# Reading a nanobody interface with an ArsR family regulator

The starting design is a 119-residue nanobody modelled against a bacterial regulatory protein of the ArsR family, from Pseudomonadota. It meets this target with all three binding loops (CDRs) and part of its framework.

Target: MKLANIIDFQKALGDETRIRILMVIYQHQLCLCHLAHIFKLANSTLSKHLDILRRNGFIHKRKQGRFHYFYFNSAYQQQLNWLFDILADDEIIQSDQKLVKQLIAQELEHLPEIHAKENIL

Starting nanobody: EVQLVESGGGVVQPGGSLRLSCAASGSVLEIANMYWYRQAAGIERELIATIMENGTTTYVDSVKGRFTISRDNSENTMYLQMNSLRAEDTGLYYCAALIWSSDGRYGYWGQGTLVTVSS

Predicted complex (target, then binder):
């Protein structure tokens, strides 16, 4: 990894919202609609954060039908384990995890409202 | 139609081991994430382990170091290796999966398999 790449890598992690996004995507593949529900941010703001994370290799995107899903790049797990471990007991991170667990439980019950009502874009 | 079927539950002594399996059958395009939940009597179902499409795993603290989730994508099958079992691990164990279709991602549940840890 070149010096410029490590600087961009660290700058990508230098934002509260991006750290919180990474912590939920580490455990779950999520669409923009899930992330908008969790963080209460406009889709355009979330897309900018997601683009920064994706360009720096932290996450990948896949398109399925009309939805884009984001998932963690496991090649970076060793480099990020320290971050995941340090934040495991943080109150904000735990609150985010509770919301994600609720959304996953709803999705597992075949509740299409999350997919149908929250049109991504 | 997609179905998930768990197997491998049973009665085991404290400190023992069990290996649970969850097989997906039917019109499976691609399995995204797979999950193990457990439910003790009178308590809400609890997510205990996750394995993502790329092999990333997570665990709740109560099972870390004792349980190992894995998957075999060629067999559409997930496993839970449970070691050092305790009485509080007794419960009904459910597999669940998010499965990709051409128009989105949908959730499915198995019927559950009973694990009893007693002497």
């Amino acid at each position: 990894m070149k010096l410029a790449n490590i600087i961009d890598f660290q700058k990508a992690l230098g934002d509260e919202t991006r750290i919180r996004i990474l912590m939920v995507i580490y455990q779950h593949q999520l669409c923009l609609c899930h992330l908008a529900h969790i963080f209460k941010l406009a889709n355009s703001t979330l897309s900018k954060h997601l683009d920064i994370l994706r360009r720096n290799g932290f996450i990948h995107k896949r398109k399925q039908g009309r939805f884009h899903y984001f998932y963690f790049n496991s090649a970076y797990q060793q480099q990020l384990n320290w971050l995941f471990d340090i934040l495991a007991d943080d109150e904000i991170i735990q609150s985010d995890q509770k919301l994600v667990k609720q959304l996953i439980a709803q999705e597992l019950e075949h509740l299409p409202e999350i997919h149908a009502k929250e049109n991504i874009l | 139609e997609v179905q998930l079927v768990e197997s491998g539950g049973g009665v085991v002594q404290p400190g023992g081991s069990l290996r649970l399996s969850c097989a997906a059958s039917g019109s499976v395009l691609e399995i995204a994430n797979m999950y193990w939940y457990r439910q003790a009597a009178g308590i809400e179902r609890e997510l205990i382990a996750t394995i993502m499409e790329n092999g990333t795993t997570t665990y709740v603290d109560s099972v870390k170091g004792r349980f190992t989730i894995s998957r075999d994508n060629s067999e559409n099958t997930m496993y839970l290796q449970m070691n050092s079992l305790r009485a509080e691990d007794t419960g009904l164990y459910y597999c669940a999966a998010l499965i990709w279709s051409s128009d989105g991602r949908y959730g499915y549940w198995g019927q559950g398999t009973l694990v009893t840890v007693s002497s």

Numbering runs sequentially along each chain, without an antibody scheme. Nanobody Y35, Y37, A96, L98 and W109 gather around L108 on a target helix. Nanobody E30 and E53 form salt bridges with target R62, while CDR3 lays W100 against target R62, Q64 and Y69 and pairs R105 with target E107.

All structures and outcomes here are computed, and none has been confirmed by experiment. Each variant is compared with the reference, the best design up to that point.

## 1. S102D+R105F

Problem: Which is predicted to bind more strongly, S102D+R105F or the reference?

Solution: The reference, by far. In its CDR3, S102 makes a backbone hydrogen bond with target G65, and R105 engages target Q29, Y69 and E107. Phenylalanine cannot replace arginine's salt bridge, but the variant has no reliable pose, and either mutation could be responsible.

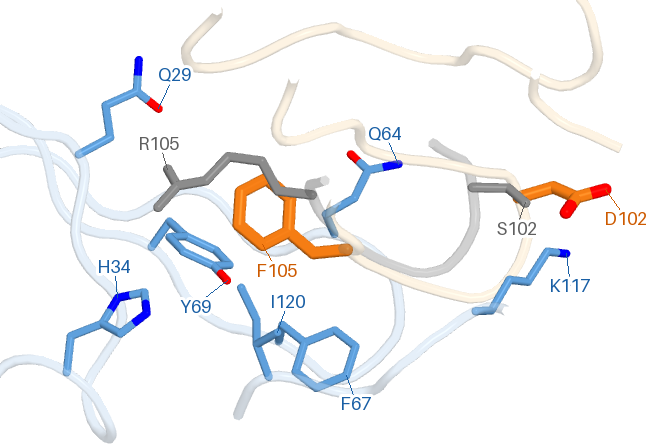
S102D+R105F near target Q29, Q64 and Y69, with old side chains gray, new ones orange and target residues blue. Here and below, any dashes link polar atoms that lie close in one sampled model; some don't hold up in repeat predictions, and the text doesn't count them.

## 2. R105Y+Y108L

Problem: Does R105Y+Y108L improve predicted binding?

Solution: No, predicted binding declines sharply. Tyrosine at 105 can hydrogen-bond but lacks the charge that complements target E107, while nanobody Y108 only grazes target L108 and H110 in the reference. Losing arginine is a plausible cause, though the mutations come together and the variant's placement is uncertain.

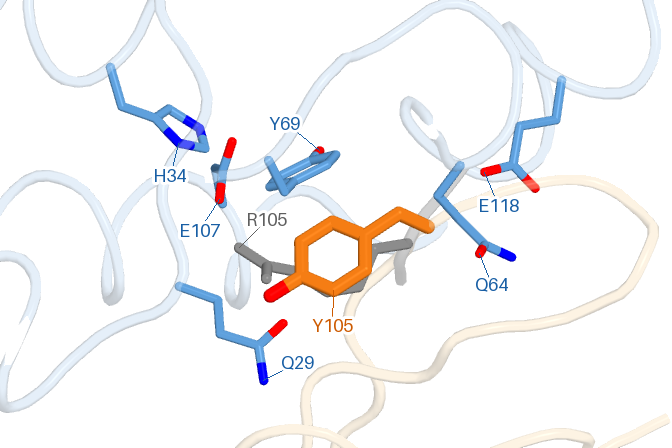
R105Y with target Q29, Y69 and E107.

## 3. T56I

Problem: Is T56I expected to hold the target more firmly?

Solution: Yes, much more firmly in the prediction, and it becomes the reference. T56 in CDR2 has no consistent partner, whereas isoleucine rests against target Y26, F72 and S74. Its larger, nonpolar side chain probably suits this partly aromatic patch better than threonine's hydroxyl. Nanobody R105 also gains a hydrogen bond to target Q29.

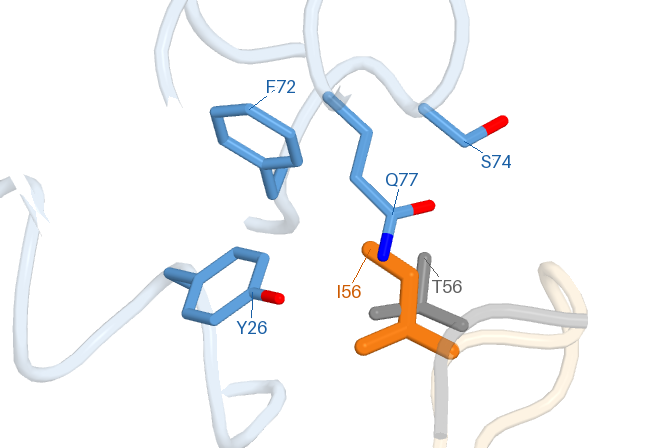
T56I with target Y26, F72, S74 and Q77.

## 4. Y106R

Problem: Where does Y106R stand in modelled binding?

Solution: About level with the reference, so it is not kept. Y106 in CDR3 leans on target P112, while arginine only brushes target H110. The hydrogen bond that nanobody R105 has just gained also disappears, suggesting that neither lost contact matters much.

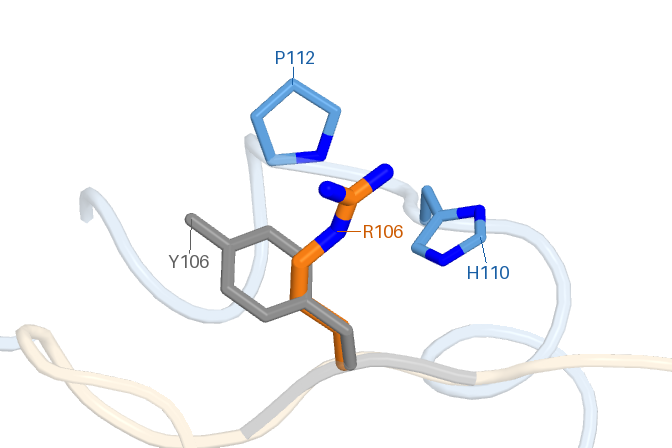
Y106R with target H110 and P112.

## 5. Y35R+S102Q

Problem: Is Y35R+S102Q a gain, a loss or neutral for predicted binding?

Solution: A large loss. Arginine still reaches tyrosine's partners, target I104 and L108, but a charge probably suits these nonpolar residues poorly. Glutamine at 102 loses the backbone hydrogen bond with target G65. In CDR2, N54 loses its bond to target F72, and I56 leaves target F72 and S74. Neither mutation can be blamed alone.

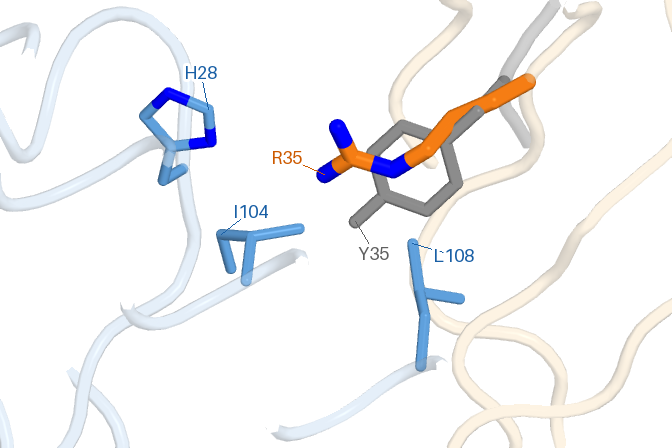
Y35R with target H28, I104 and L108.

## 6. I56Y+G107K

Problem: What affinity change is expected for I56Y+G107K?

Solution: A steep decrease. Tyrosine may be too bulky for isoleucine's place against target Y26, F72 and S74. Lysine adds a long side chain where nanobody G107 skims target E107 and L108. Without a dependable pose, crowding at either site remains a guess.

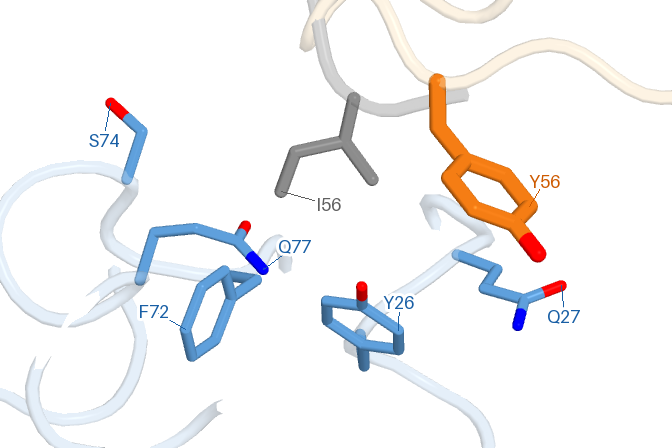
I56Y with target Y26, F72 and S74.

## 7. R105P

Problem: Between R105P and the reference, which has the stronger computed binding?

Solution: The reference, by a wide margin. Proline can supply neither arginine's salt bridge to target E107 nor its side-chain hydrogen bonds to target Q29, and it restricts the CDR3 backbone. Any of these could explain why the variant cannot be placed with confidence.

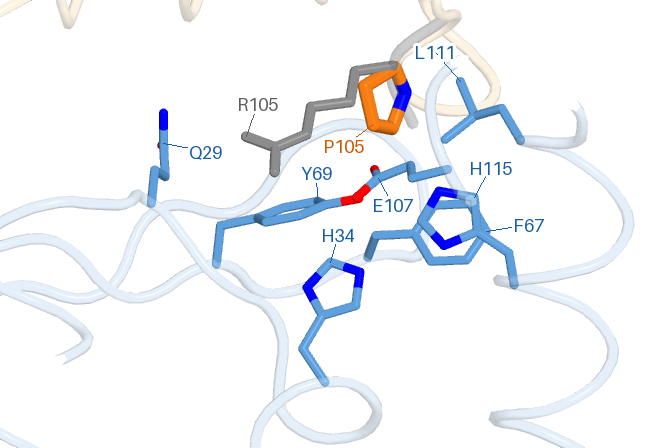
R105P with target Q29, Y69 and E107.

## 8. Y106I+G107N

Problem: Is modelled binding any better with Y106I+G107N?

Solution: No, it is far worse. The pair removes the ring that rests on target P112 and replaces the glycine beside target E107 and L108. Since position 106 tolerates arginine, suspicion leans toward losing glycine's compactness or flexibility. However, G107N is not tested alone, and no trustworthy pose emerges.

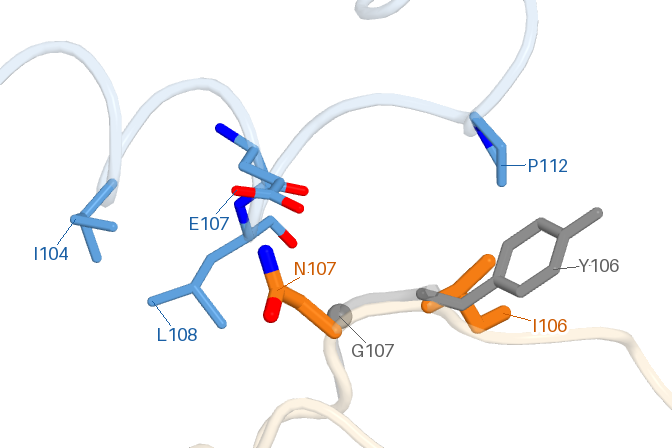
Y106I+G107N laid onto the reference pose, with target E107, L108 and P112.

## 9. I56R+W100F

Problem: Does I56R+W100F give a firmer predicted grip?

Solution: No, a much looser one. Arginine at 56 keeps target Y26 but loses F72 and S74, while phenylalanine retains tryptophan's partners and adds target Q29. Nanobody E53 trades its salt bridge with target R62 for a hydrogen bond to Q29, and nanobody N54 loses its bond to target F72. CDR2 seems less well seated, though both mutations may contribute.

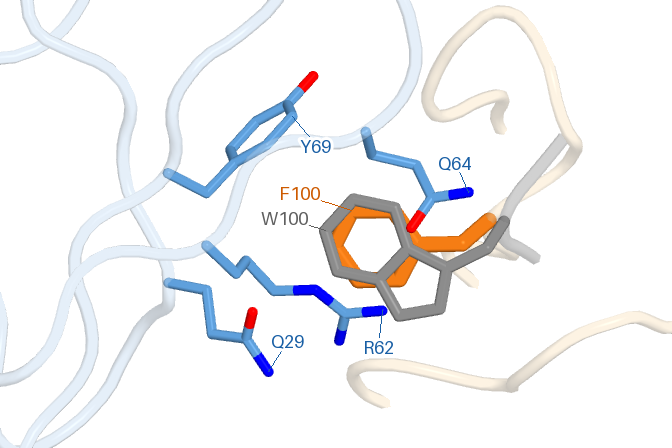
W100F with target Q29, R62, Q64 and Y69.

## 10. R105F

Problem: Where does R105F alone rank in predicted binding?

Solution: Far behind the reference. A ring might still lie against target Y69, but it cannot reproduce arginine's polar bonds to target Q29 and E107, and the variant finds no convincing pose. With the tyrosine and proline variants, this suggests that the site favors a long, positively charged hydrogen-bond donor.

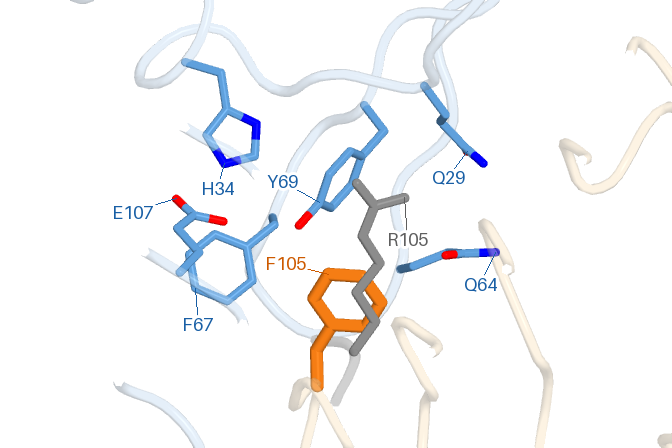
R105F with target Q29, Y69 and E107.

## 11. Y35W

Problem: Does Y35W count as a gain, a loss or neutral in computed binding?

Solution: A heavy loss. Like tyrosine, tryptophan contacts target I104 and L108, but the nanobody shifts. Its N54 loses the bond to target F72, and its I56 slips off target F72 and S74. Much the same happens in the variant containing Y35R, so tyrosine's fit may help position CDR2.

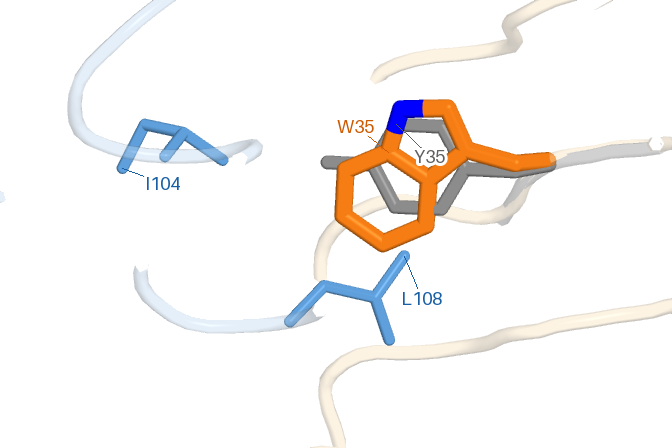
Y35W with target I104 and L108, the old nanobody laid onto the new pose.

## 12. E30S+W100F

Problem: How is affinity expected to change with E30S+W100F?

Solution: It falls substantially. Serine in CDR1 gives up glutamate's salt bridge with target R62. Phenylalanine touches target Q29 and Y69 but lacks tryptophan's contacts with R62 and Q64. Hydrogen bonds from nanobody S101 and R105 to target Q64 and Q29, respectively, also vanish. A poorer fit around target R62 may explain the result, with each mutation's share unknown.

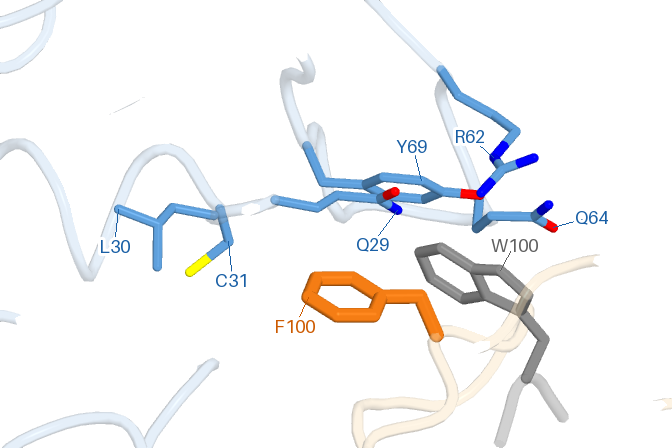
W100F with target Q29, L30, R62, Q64 and Y69.

## 13. N33H+D103L

Problem: Which binds more strongly in the prediction, N33H+D103L or the reference?

Solution: The reference, by a long way. N33 in CDR1 hydrogen-bonds to target Q29, whereas histidine bonds to that residue's backbone and presses against target H28 and Q29. Nanobody position 103 makes only glancing contact as either aspartate or leucine. Nanobody R105 loses a hydrogen bond to target Q29, but that is tolerated with Y106R, so the contacts do not explain this drop.

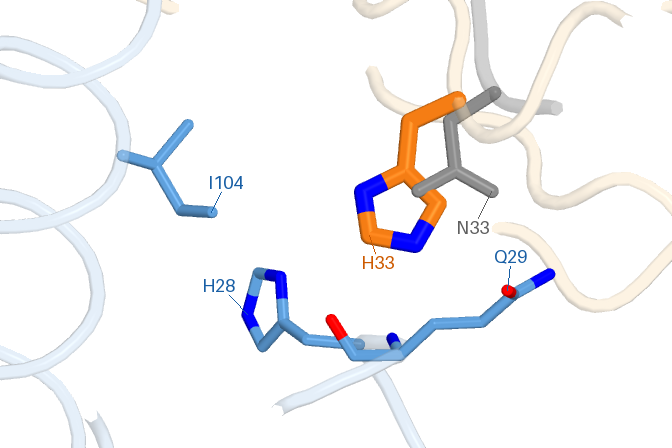
N33H with target H28, Q29 and I104.

## 14. M52Q+Y106R

Problem: Does M52Q+Y106R improve computed binding?

Solution: Yes, computed binding improves, and both mutations enter the reference. M52 in CDR2 lies against target Q27, H28 and Q29. Glutamine has a similar reach and stays against H28, while its amide hydrogen-bonds to the target backbone at Y26 and Q27. Arginine at 106 has no lasting contact and is neutral on its own, so M52Q probably supplies the gain.

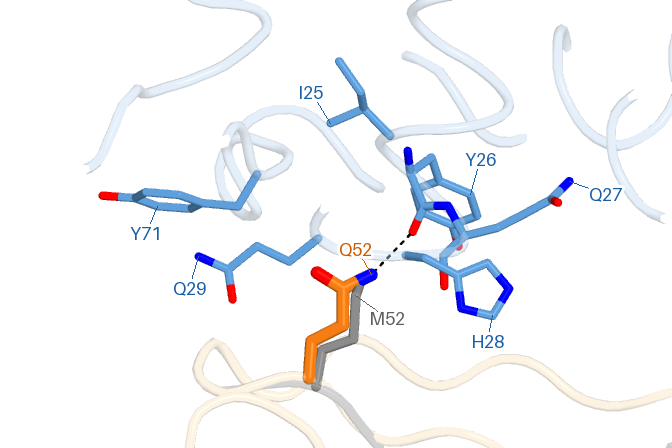
M52Q with target Y26, Q27, H28 and Q29.

## 15. N33S

Problem: Is the target predicted to be held more firmly with N33S?

Solution: No, about as firmly, and the reference stays. Nanobody N33 now only grazes target Q29, so a serine with no regular contact probably sacrifices little. Nanobody Q52 swaps its bond to the target backbone at Y26 for one at Q29, and nanobody I56 adds contact with target Q77, without evident benefit.

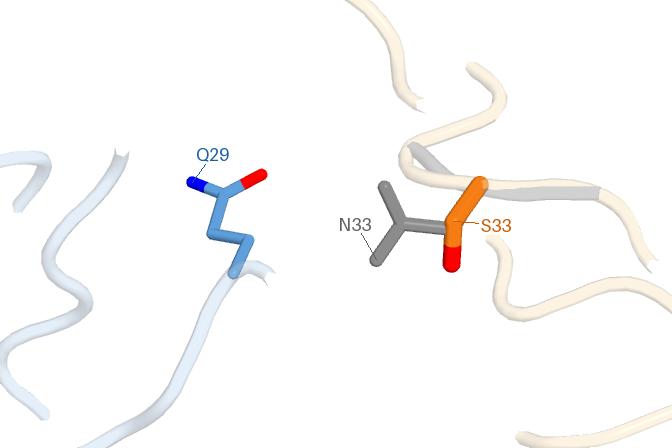
N33S with target Q29.

## 16. N33Q+N54E

Problem: Where does N33Q+N54E stand in predicted binding?

Solution: Far behind the reference. Glutamine gains contacts with target H28 and Q29. Glutamate exchanges asparagine's bond to the target F72 backbone for a bond to Q29 and contact with Y71. Meanwhile, nanobody W100 leaves target Q29 and R62, and nanobody S101 loses its bond to target Q64. The longer side chains may together displace CDR3.

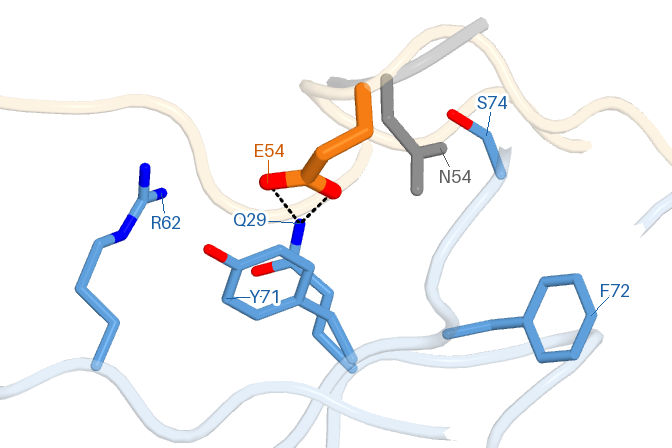
N54E with target Q29, Y71 and F72.

## 17. Q52M+W100F

Problem: What is the expected affinity change for Q52M+W100F?

Solution: A large decrease. Methionine touches target Q27 and H28 but cannot make glutamine's hydrogen bonds to the target backbone. Phenylalanine keeps all of tryptophan's partners, although its smaller ring may cover them less fully. The lost bonds are a likely contributor, but the two effects are not separated.

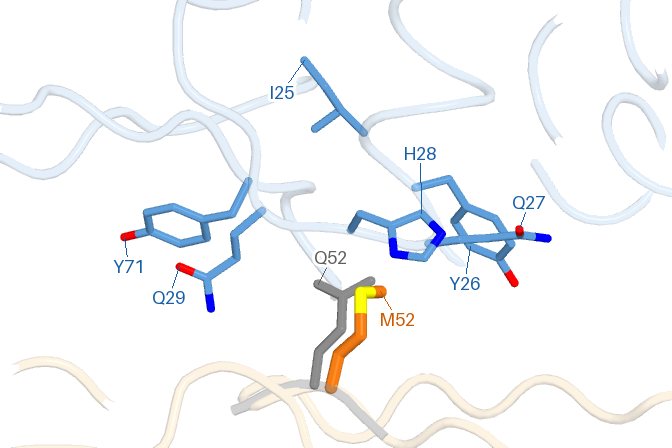
Q52M with target Y26, Q27 and H28.

## What the target favors

The best design overall is variant 14, which carries M52Q+T56I+Y106R. It is predicted to bind far better than the start, with a confidently modelled interface.

Final nanobody: EVQLVESGGGVVQPGGSLRLSCAASGSVLEIANMYWYRQAAGIERELIATIQENGITTYVDSVKGRFTISRDNSENTMYLQMNSLRAEDTGLYYCAALIWSSDGRRGYWGQGTLVTVSS

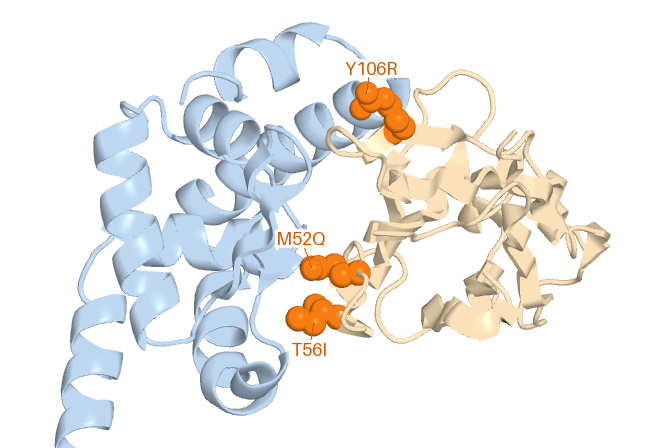
The final complex, with the target pale blue, the nanobody pale orange and side chains that differ from the start as orange spheres.

In CDR2, the predictions favor nonpolar isoleucine at 56 against target Y26, F72 and S74, and an amide at 52 that reaches the target backbone. In CDR3, they favor arginine at 105, linking target Q29, Y69 and E107. Tyrosine is preferred at nanobody position 35, within the hydrophobic cluster around target L108.

They also support keeping nanobody W100, the acidic E30 beside target R62, and nanobody N54 and G107, although that evidence comes only from paired mutations. Nanobody position 106 accepts tyrosine or arginine, and 33 accepts asparagine or serine.

The predictions disfavor aromatic residues or proline at nanobody position 105 and tryptophan at 35. Less directly, they warn against charge at 35, bulk or charge at 56, and larger side chains at 33. They tend to favor new contacts only when CDR2 and CDR3 both stay seated on the target.